# An antibody Fv against the helical face of a DUF3343 protein

The surface covered by the binder was largely a helical stretch of the target, mixing exposed hydrophobic side chains with polar and charged ones and bordered by strand and loop residues. The target was a DUF3343 domain-containing protein from Intestinimonas, possibly a single domain of it.

Target sequence: MTYLATFSSQFDSILASRVLQSAGAHSVRLMPVPRELSTACGTCVQFNWDGRPPVVERADGLYQLVDTKWELLQ

Starting Fv: VH: QVQLVQSGAEVKKPGASVKVSCKASGYTFTDYFINWVRQAPGQGLEWMGWISPNRGNTNYAQKVQGRVTMTADTSTSTAYMDLRSLRSDDTAVYYCARLPQNATEGEPFGLTVWGQGTTVTVSS VL: DIVMTQTPLSLSVTPGQPASISCKSSQSLETSDGLTMLYWYLQKPGQPPQLLIYEVSNRASGVPDRFSGSGSGTDFTLKISRVEAEDVGIYYCMQLFQLPLTFGQGTKVEIK

Co-folded model of the target and the binder:
């Protein structure tokens, strides 16, 4: 499944990206926040994970891609 | 090859300003944060702040907040650190260092490439 | 701010003998997933710092296997199994757990 985590700072997004890679997430990628989600940081982490994701460290939001749209999980 | 090349040594009086440049080559400049770290004579390393070249976002260490401006020119792949209202305790070697936005198999998450350093001397 | 404390601050070693450097952080550097954001740098005379060890125990590219890192939580160690002349310089620990990034005071390693 494809997930997107949002953050309040760019440093936190980079640390979370590294933590997700270490935890075994696939296709971990820093990217601009999608227009529909707008956050103060403007940067988010997209990743693939089987089943429910781990708690994403320092994230202020977590979304799942469902039928081409981001649905809020947290 | 991957390189960060800094501007030359500076001698300044208290109250002046200094602007140090850090020119990147051999890599995609906007994929990395540029950090600034200084080292006073006989002292350890002190992080001053960083800039994201693609967004212009900065974070400054509290000790220099209000006196420092970090900028980046993506057209020349050059980062700048401008330190104002210089004091004698700003005498140091100033380094730039890159931090990747994403860790890869070939490059760990960390300050992996450093400039050669720029000596700034502040004396009355 | 996370304070990084190194001991000893100076070390004089006979060539071929081991060296050990301690670094203690004022708070845990461990993420929720167990990844620990502790780094070691060597600054050789007249040079900028260079990365030796990342994330506690991983050697950076080109770093000889005589260098090893260990530790967890707040307590970390760098070991050099056999010190060589090229290992002379100042060793720093650093944390990438939060801003501001902070370094230990440094440990100067010299040859007797």
């Amino acid at each position: 499944m494809t997930y997107l985590a949002t953050f309040s700072s760019q440093f936190d997004s980079i640390l979370a990206s590294r933590v997700l890679q270490s935890a075994g997430a696939h296709s971990v990628r820093l990217m601009p926040v999608p227009r529909e989600l707008s956050t103060a940081c403007g940067t988010c982490v997209q990743f693939n994970w089987d089943g429910r994701p781990p708690v994403v460290e320092r994230a202020d939001g977590l979304y799942q891609l469902v039928d081409t749209k981001w649905e809020l999980l947290q | 090859q991957v390189q960060l090349v800094q501007s030359g040594a500076e001698v300044k009086k208290p109250g002046a300003s200094v602007k140090v440049s850090c020119k990147a080559s051999g890599y995609t400049f906007t994929d990395y944060f540029i950090n600034w770290v200084r080292q006073a004579p006989g002292q350890g390393l002190e992080w001053m702040g960083w800039i994201s070249p693609n967004r212009g976002n900065t974070n400054y260490a509290q000790k220099v907040q209000g006196r420092v401006t970090m900028t980046a020119d993506t057209s020349t792949s050059t980062a700048y650190m401008d330190l104002r209202s210089l004091r004698s305790d700003d005498t140091a070697v100033y380094y730039c260092a890159r931090l990747p936005q994403n860790a890869t198999e070939g490059e760990p998450f960390g300050l992996t490439v450093w400039g050669q350093g720029t000596t700034v001397t502040v004396s009355s | 701010d996370i304070v990084m404390t190194q001991t000893p601050l100076s070390l004089s070693v006979t060539p071929g003998q081991p060296a050990s450097i301690s670094c203690k952080s004022s708070q845990s550097l461990e993420t929720s997933d167990g990844l620990t954001m502790l780094y070691w740098y060597l600054q050789k005379p007249g040079q900028p710092p260079q990365l030796l060890i990342y994330e506690v125990s991983n050697r950076a590219s080109g770093v000889p296997d005589r260098f090893s890192g260990s530790g967890s939580g707040t307590d970390f160690t760098l070991k050099i199994s056999r010190v060589e002349a090229e290992d002379v310089g100042i060793y720093y620990c650093m944390q990438l757990f939060q801003l501001p990034l902070t370094f230990g005071q440094g440990t100067k390693v010299e040859i007797k």

All structures and outcomes were computed, and each change in binding reflects a model's assessment of the predicted interface rather than a measurement. Numbering runs sequentially along each chain, not by an antibody scheme. Binder residues are labelled heavy or light, and unlabelled residues belong to the target.

Initially, the heavy chain covered Gln10, Ile14, Ser17, Gln21 and Leu30, while the light chain reached Leu15, Val19, Ser22, Glu57 and Arg58. Both met Phe11 and Arg18. Each candidate was built on the running best and compared with it.

## The light-chain loops around Phe11 and Val19

The first candidate, heavy N57F with light L35D+F97Y+L99I, ranked far worse. The model could not place it reliably, so its contacts are unknown. Light Leu35 had rested against Arg18, Val19 and Ser22, and putting a charge beside Val19 may have been costly. However, the other swaps also touched the interface, near Gln10, Arg58 and Phe11.

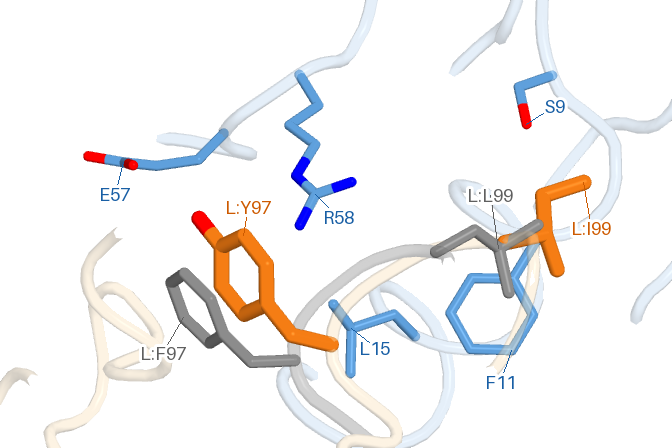
Light F97Y+L99I near Phe11, Glu57 and Arg58, with old side chains in gray, new ones in orange and target residues in blue. These views use one predicted model apiece and draw its polar contacts as dashes; the text counts only contacts that most of the models share.

With heavy F33Y and light S32T+L96F+F97Y, predicted affinity was essentially unchanged. Light Phe96 in CDR-L3 gained a firmer contact with Phe11, but light Leu101 lost its own. Heavy Tyr33 kept Ile14 while losing Gln10, and the hydrogen bonds from light positions 32 and 97 to Glu57 and Arg58 survived. Gains and losses may have cancelled.

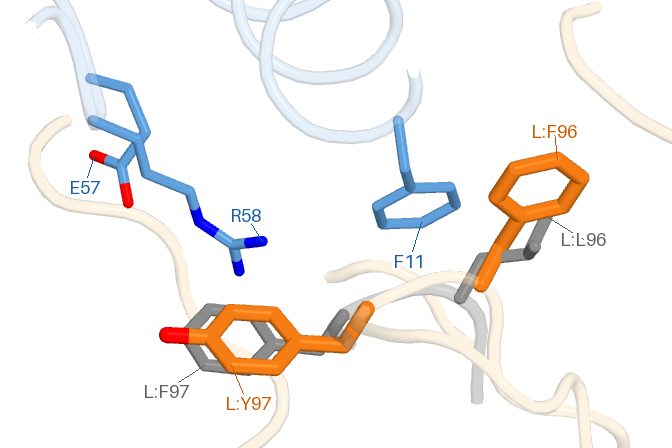
Light F97Y+L96F beside Phe11, Glu57 and Arg58.

Heavy Q101I+P108V with light D33Y had a positive predicted effect and became the running best. In CDR-L1, light Asp33 had touched only Val19. The tyrosine reached Ala23, Trp49 and Val55 and formed a hydrogen bond with the Val55 backbone. A ring with a polar tip suits such a hydrophobic patch with an exposed backbone group. The heavy-chain swaps made little direct contact, so the tyrosine was the likeliest contributor, although it was not tested alone.

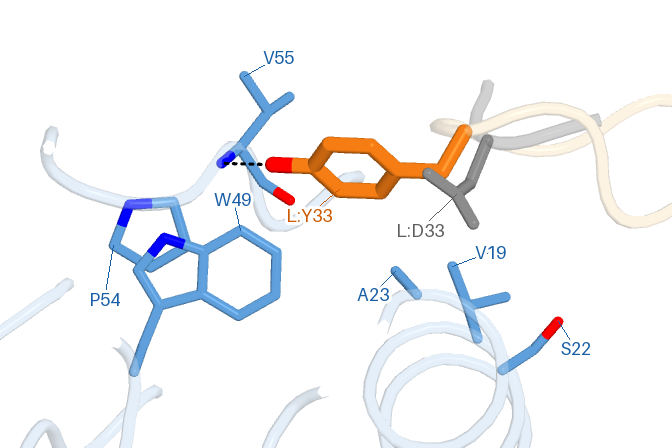
Light D33Y among Val19, Ala23, Trp49 and Val55.

## From CDR-H3 across to Arg58

Predicted affinity was lower for heavy I101V+N102F+F109M with light L99D. Heavy Phe102 stayed against Leu30 but could not replace the asparagine's hydrogen bond to that residue's backbone, and heavy Ala103 lost its backbone bond to Gln21. Heavy Val101 and Met109 both contacted Ile14, and light Asp99 remained beside Phe11. The added hydrophobic contact apparently did not repay the lost polar anchoring of CDR-H3.

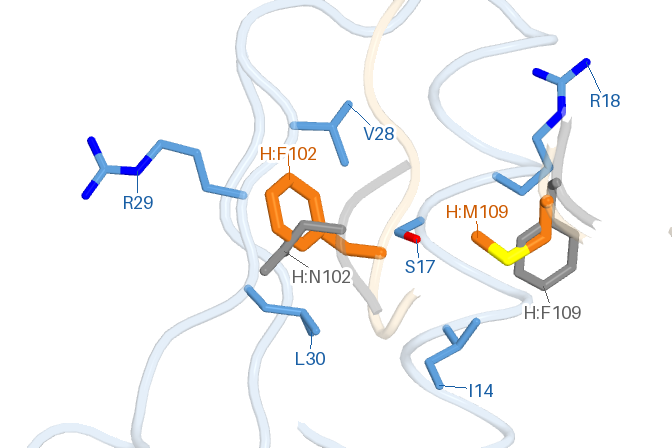
Heavy F109M+N102F near Ile14, Ser17, Arg18 and Leu30.

Heavy R55Y with light V56L+F97L ranked about level with the running best. Neither heavy Tyr55 nor light Leu56 engaged the target consistently. Light Leu97 gave up the phenylalanine's packing against Arg58 but retained the backbone hydrogen bond, suggesting that a ring was dispensable there.

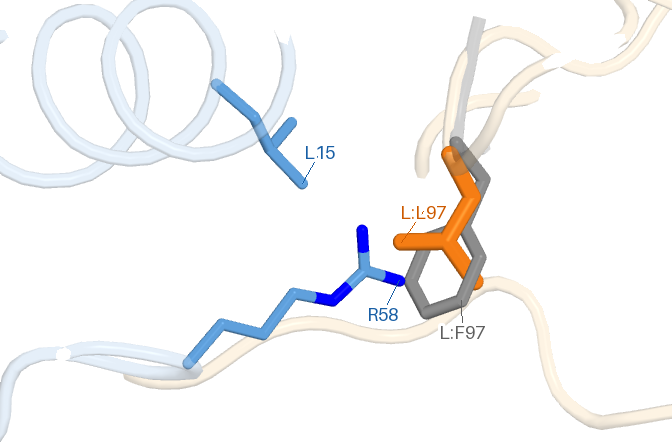
Light F97L beside Leu15 and Arg58.

The predicted effect of heavy A103T with light T31I+F97G was strongly negative. The contacts explained little: heavy Thr103 added a hydrogen bond to Gln21, light Ile31 still met Leu15 and Val19, and light Gly97 kept the backbone bond to Arg58. Packing against Arg58 was lost, as was the contact between light Tyr33 and Val55. Glycine may have loosened CDR-L3, or the larger side chains may have displaced their loops.

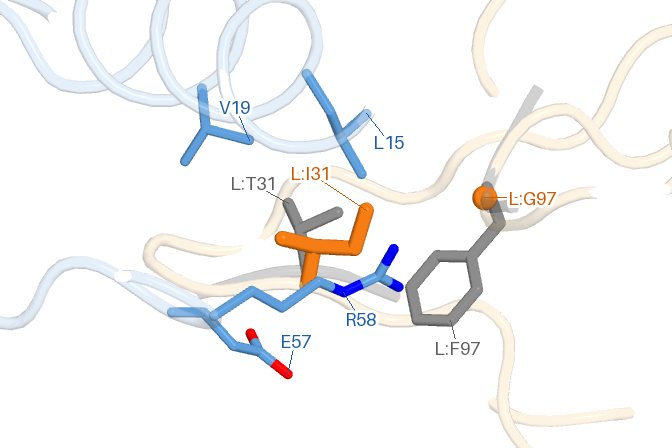
Light T31I+F97G with Leu15, Val19, Glu57 and Arg58.

## The Trp49 patch and the middle of the helix

Heavy N102M with light Y33I+L96V+L101I ranked much worse. Light Ile33 lay against Val19, Ser22 and Ala23, without reaching Trp49 or bonding to Val55, so hydrophobicity alone seemed insufficient at this position. Heavy Met102 also lost the backbone bond to Leu30, and light Ile101 withdrew from Phe11.

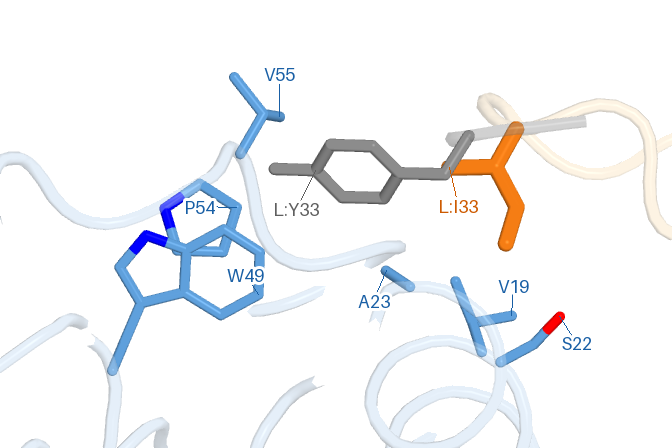
Light Y33I near Val19, Ser22, Ala23, Trp49 and Val55.

Light T31D+E55S+L99I lowered predicted affinity sharply. Serine at light 55, in CDR-L2, removed the salt bridge to Arg18. Light Asp31 lost Leu15 and brought a negative charge close to Val19 and the acidic Glu57, while light Ile99 kept its contact with Phe11. The CDR-H3 backbone formed new hydrogen bonds with Arg18, but these apparently did not compensate.

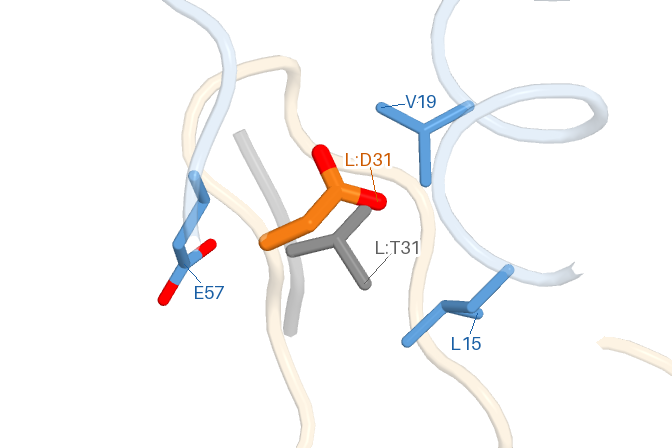
Light T31D beside Leu15, Val19 and Glu57.

## The heavy chain at Gln10 and Gln21

Predicted affinity was higher with heavy F33L+S52N+E105P and light L99E, and all these swaps were carried into the new running best. In CDR-H2, heavy Ser52 had only grazed Gln10, whereas the longer asparagine formed a hydrogen bond with it. Heavy Leu33 kept Ile14, and heavy Trp50 shifted from Phe11 to Gln10. Heavy Ala103 settled against Ser17 and Gln21, perhaps because the nearby proline stiffened CDR-H3. Light Glu99 still touched Phe11, presumably through its methylene groups. No single swap could be credited.

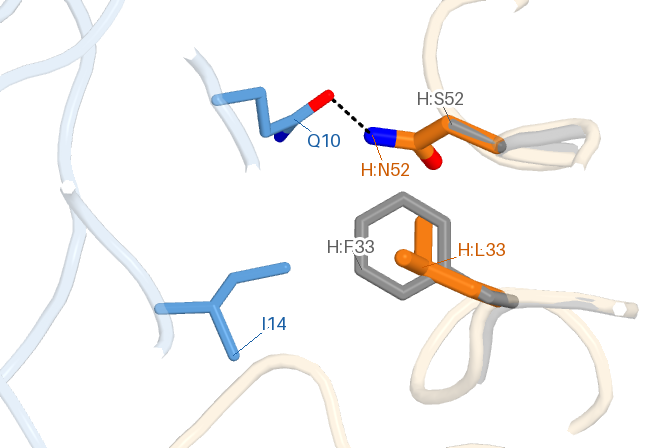
Heavy F33L+S52N beside Gln10 and Ile14.

Heavy A103V with light T31V+L35P+E55S ranked far below this new running best. Heavy Val103 extended its contacts to Arg18 and Val28 but lost the backbone bond to Gln21. Arg18 lost both its salt bridge and its packing against light 35. In CDR-L1, light Val31 only brushed Val19 and light Tyr33 slipped off Trp49, possibly because proline distorted the loop.

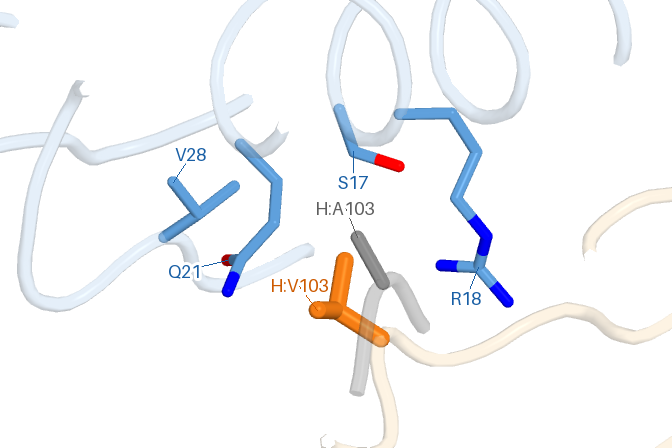
Heavy A103V among Ser17, Arg18, Gln21 and Val28.

The predicted effect of heavy A103S with light E30V+V56L was neutral. Heavy Ser103 preserved the backbone bond to Gln21 and added a hydrogen bond to the Arg18 backbone, while neither light-chain swap made a lasting contact. Its tolerance, unlike the candidates carrying threonine or valine, was consistent with a preference for small residues here.

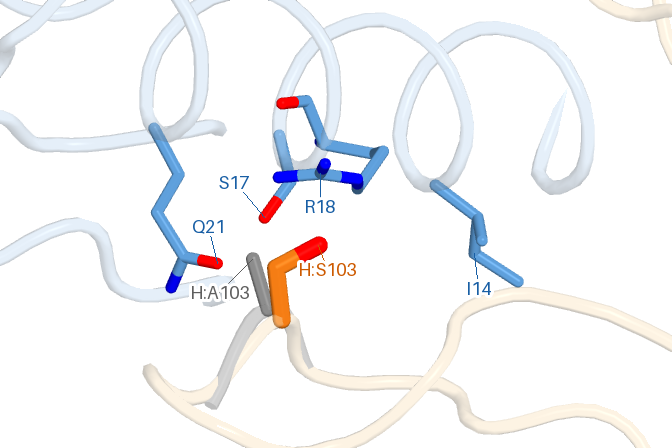
Heavy A103S near Ser17, Arg18 and Gln21.

## CDR-H2 and CDR-L1 at opposite edges

For heavy N52S+R55Y with light Y33D, predicted affinity was much lower. Restoring heavy Ser52 removed its hydrogen bond to Gln10, and heavy Tyr55 traded the arginine's bond to Thr43 for contact with Pro32. Light Asp33 touched Val19 and Ala23 but neither Trp49 nor Val55. Both edges of the interface thus lost anchors together.

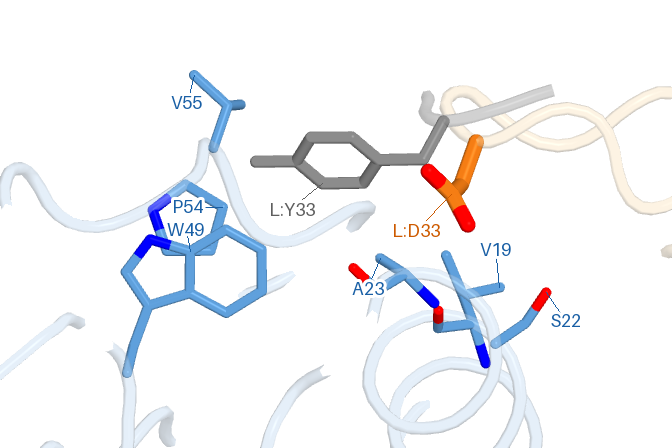
Light Y33D with Val19, Ala23, Trp49 and Val55.

Heavy P105T with light T31Y+Y33E+L96G had a large negative predicted effect. Light Tyr31 spread across Leu15, Val19, Glu57 and Arg58 and bonded to the Ala16 backbone. However, light Glu33 made no stable contact, light Ser32 lost its side-chain bond to Glu57, and light Gly96 scarcely reached Phe11. A tyrosine at light 31 did not appear to replace the one at light 33.

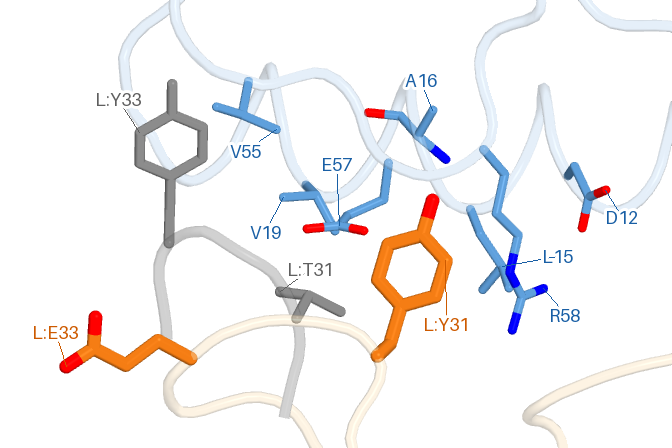
Light T31Y+Y33E near Leu15, Ala16, Val19, Val55 and Glu57.

Heavy N52S+R55M+T104Y with light T31P ranked worse. Heavy Ser52 did bond to Gln10 this time, so that interaction could not explain the decline. Heavy Met55 touched Gln10 and Thr43 without the arginine's hydrogen bond, and heavy Tyr104 found no partner, while its neighbour heavy Ala103 lost packing against Ser17 and Gln21. Light Pro31 kept Val19, but light Tyr33 left Trp49, suggesting a shift in CDR-L1.

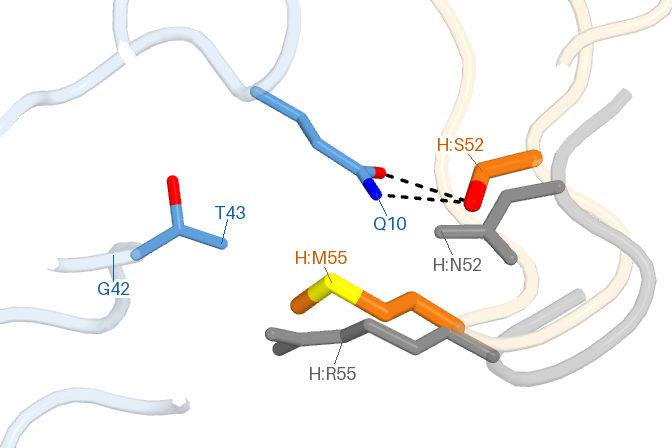
Heavy R55M+N52S beside Gln10, Gly42 and Thr43.

## CDR-L3 and the surroundings of Phe11

Light Y33F+E55G+L96V+L101Y gave a far lower predicted affinity. No dependable binding geometry emerged, leaving only the chemistry to interpret. Phenylalanine lacks the hydroxyl that could bond to the Val55 backbone, and glycine cannot form a salt bridge with Arg18. Both CDR-L3 swaps also altered residues that had touched Phe11.

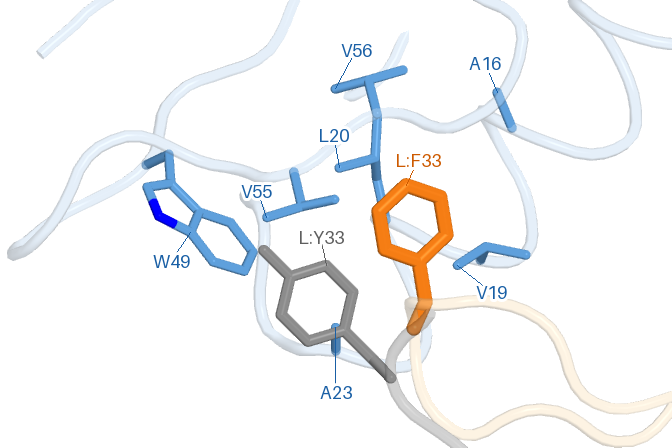
Light Y33F, laid onto the pose of the running best, near Val19, Ala23, Trp49 and Val55.

Heavy L99F with light L96V+L101F left the ranking about the same. Light Val96 drew back from Phe11, but heavy Phe99 and light Phe101 lay against it, and heavy Phe109 gained contact with Phe11 and Leu15. The packing around this ring seemed able to be shared among different residues.

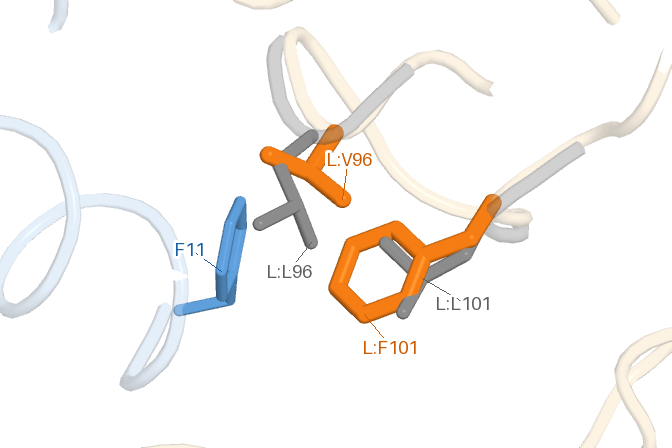
Light L96V+L101F around Phe11.

Heavy P100T+I101L with light F97Y+L101E made no appreciable difference to predicted affinity. Heavy Leu101 retained Ile14, and heavy Thr100 remained peripheral. Light Tyr97 kept the Arg58 contacts and added a hydrogen bond to Glu57, which may have offset the departure of light Glu101 from Phe11.

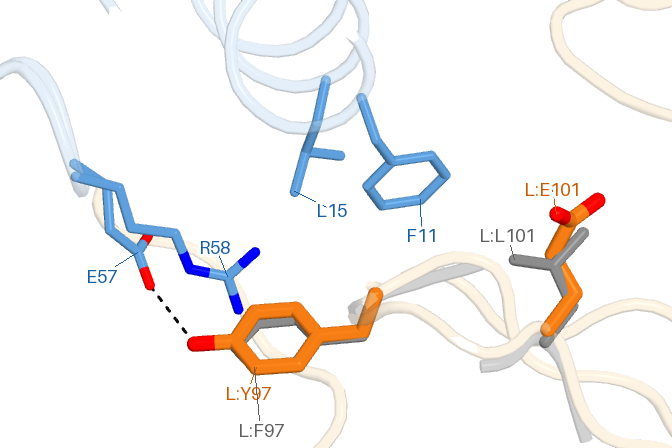
Light F97Y+L101E with Phe11, Glu57 and Arg58.

## The resulting design and the target's preferences

The overall best design carried heavy F33L+S52N+Q101I+E105P+P108V and light D33Y+L99E. It ranked far better than the start, and its interface was predicted with confidence.

Final Fv: VH: QVQLVQSGAEVKKPGASVKVSCKASGYTFTDYLINWVRQAPGQGLEWMGWINPNRGNTNYAQKVQGRVTMTADTSTSTAYMDLRSLRSDDTAVYYCARLPINATPGEVFGLTVWGQGTTVTVSS VL: DIVMTQTPLSLSVTPGQPASISCKSSQSLETSYGLTMLYWYLQKPGQPPQLLIYEVSNRASGVPDRFSGSGSGTDFTLKISRVEAEDVGIYYCMQLFQEPLTFGQGTKVEIK

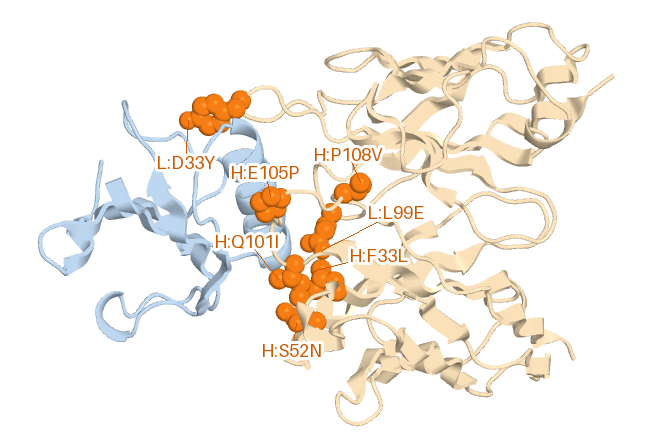
The final complex, with the target in pale blue, the binder in pale orange and side chains that differ from the start as orange spheres.

Because swaps always came in groups, the preferences at individual positions remain inferences. The predictions most clearly favored tyrosine at light 33, covering Ala23, Trp49 and Val55 and bonding to the Val55 backbone, and glutamate at light 55, paired with Arg18. Every candidate that removed either ranked far worse. They also favored keeping light Thr31 and Leu35 against Val19, with light Ser32 bonded to Glu57.

On the heavy chain, the predictions favored polar partners for Gln10 and Thr43, supplied by heavy Asn52, Asn57 and Arg55. Ile14 suited hydrophobic side chains at heavy 33, 101 and 109, and Gln21 suited alanine or serine at heavy 103. Phe11 accepted several arrangements of nonpolar packing, while light 97 tolerated phenylalanine, tyrosine or leucine with its backbone bonded to Arg58.

The changes to avoid, on these predictions, were acidic residues at light 31, 33 or 35, proline at light 31 or 35, glycine at light 96 or 97, bulky hydrophobic replacements for heavy Asn102, and branched side chains at heavy 103. Additional contacts seldom helped when they came at the expense of an existing salt bridge or backbone hydrogen bond.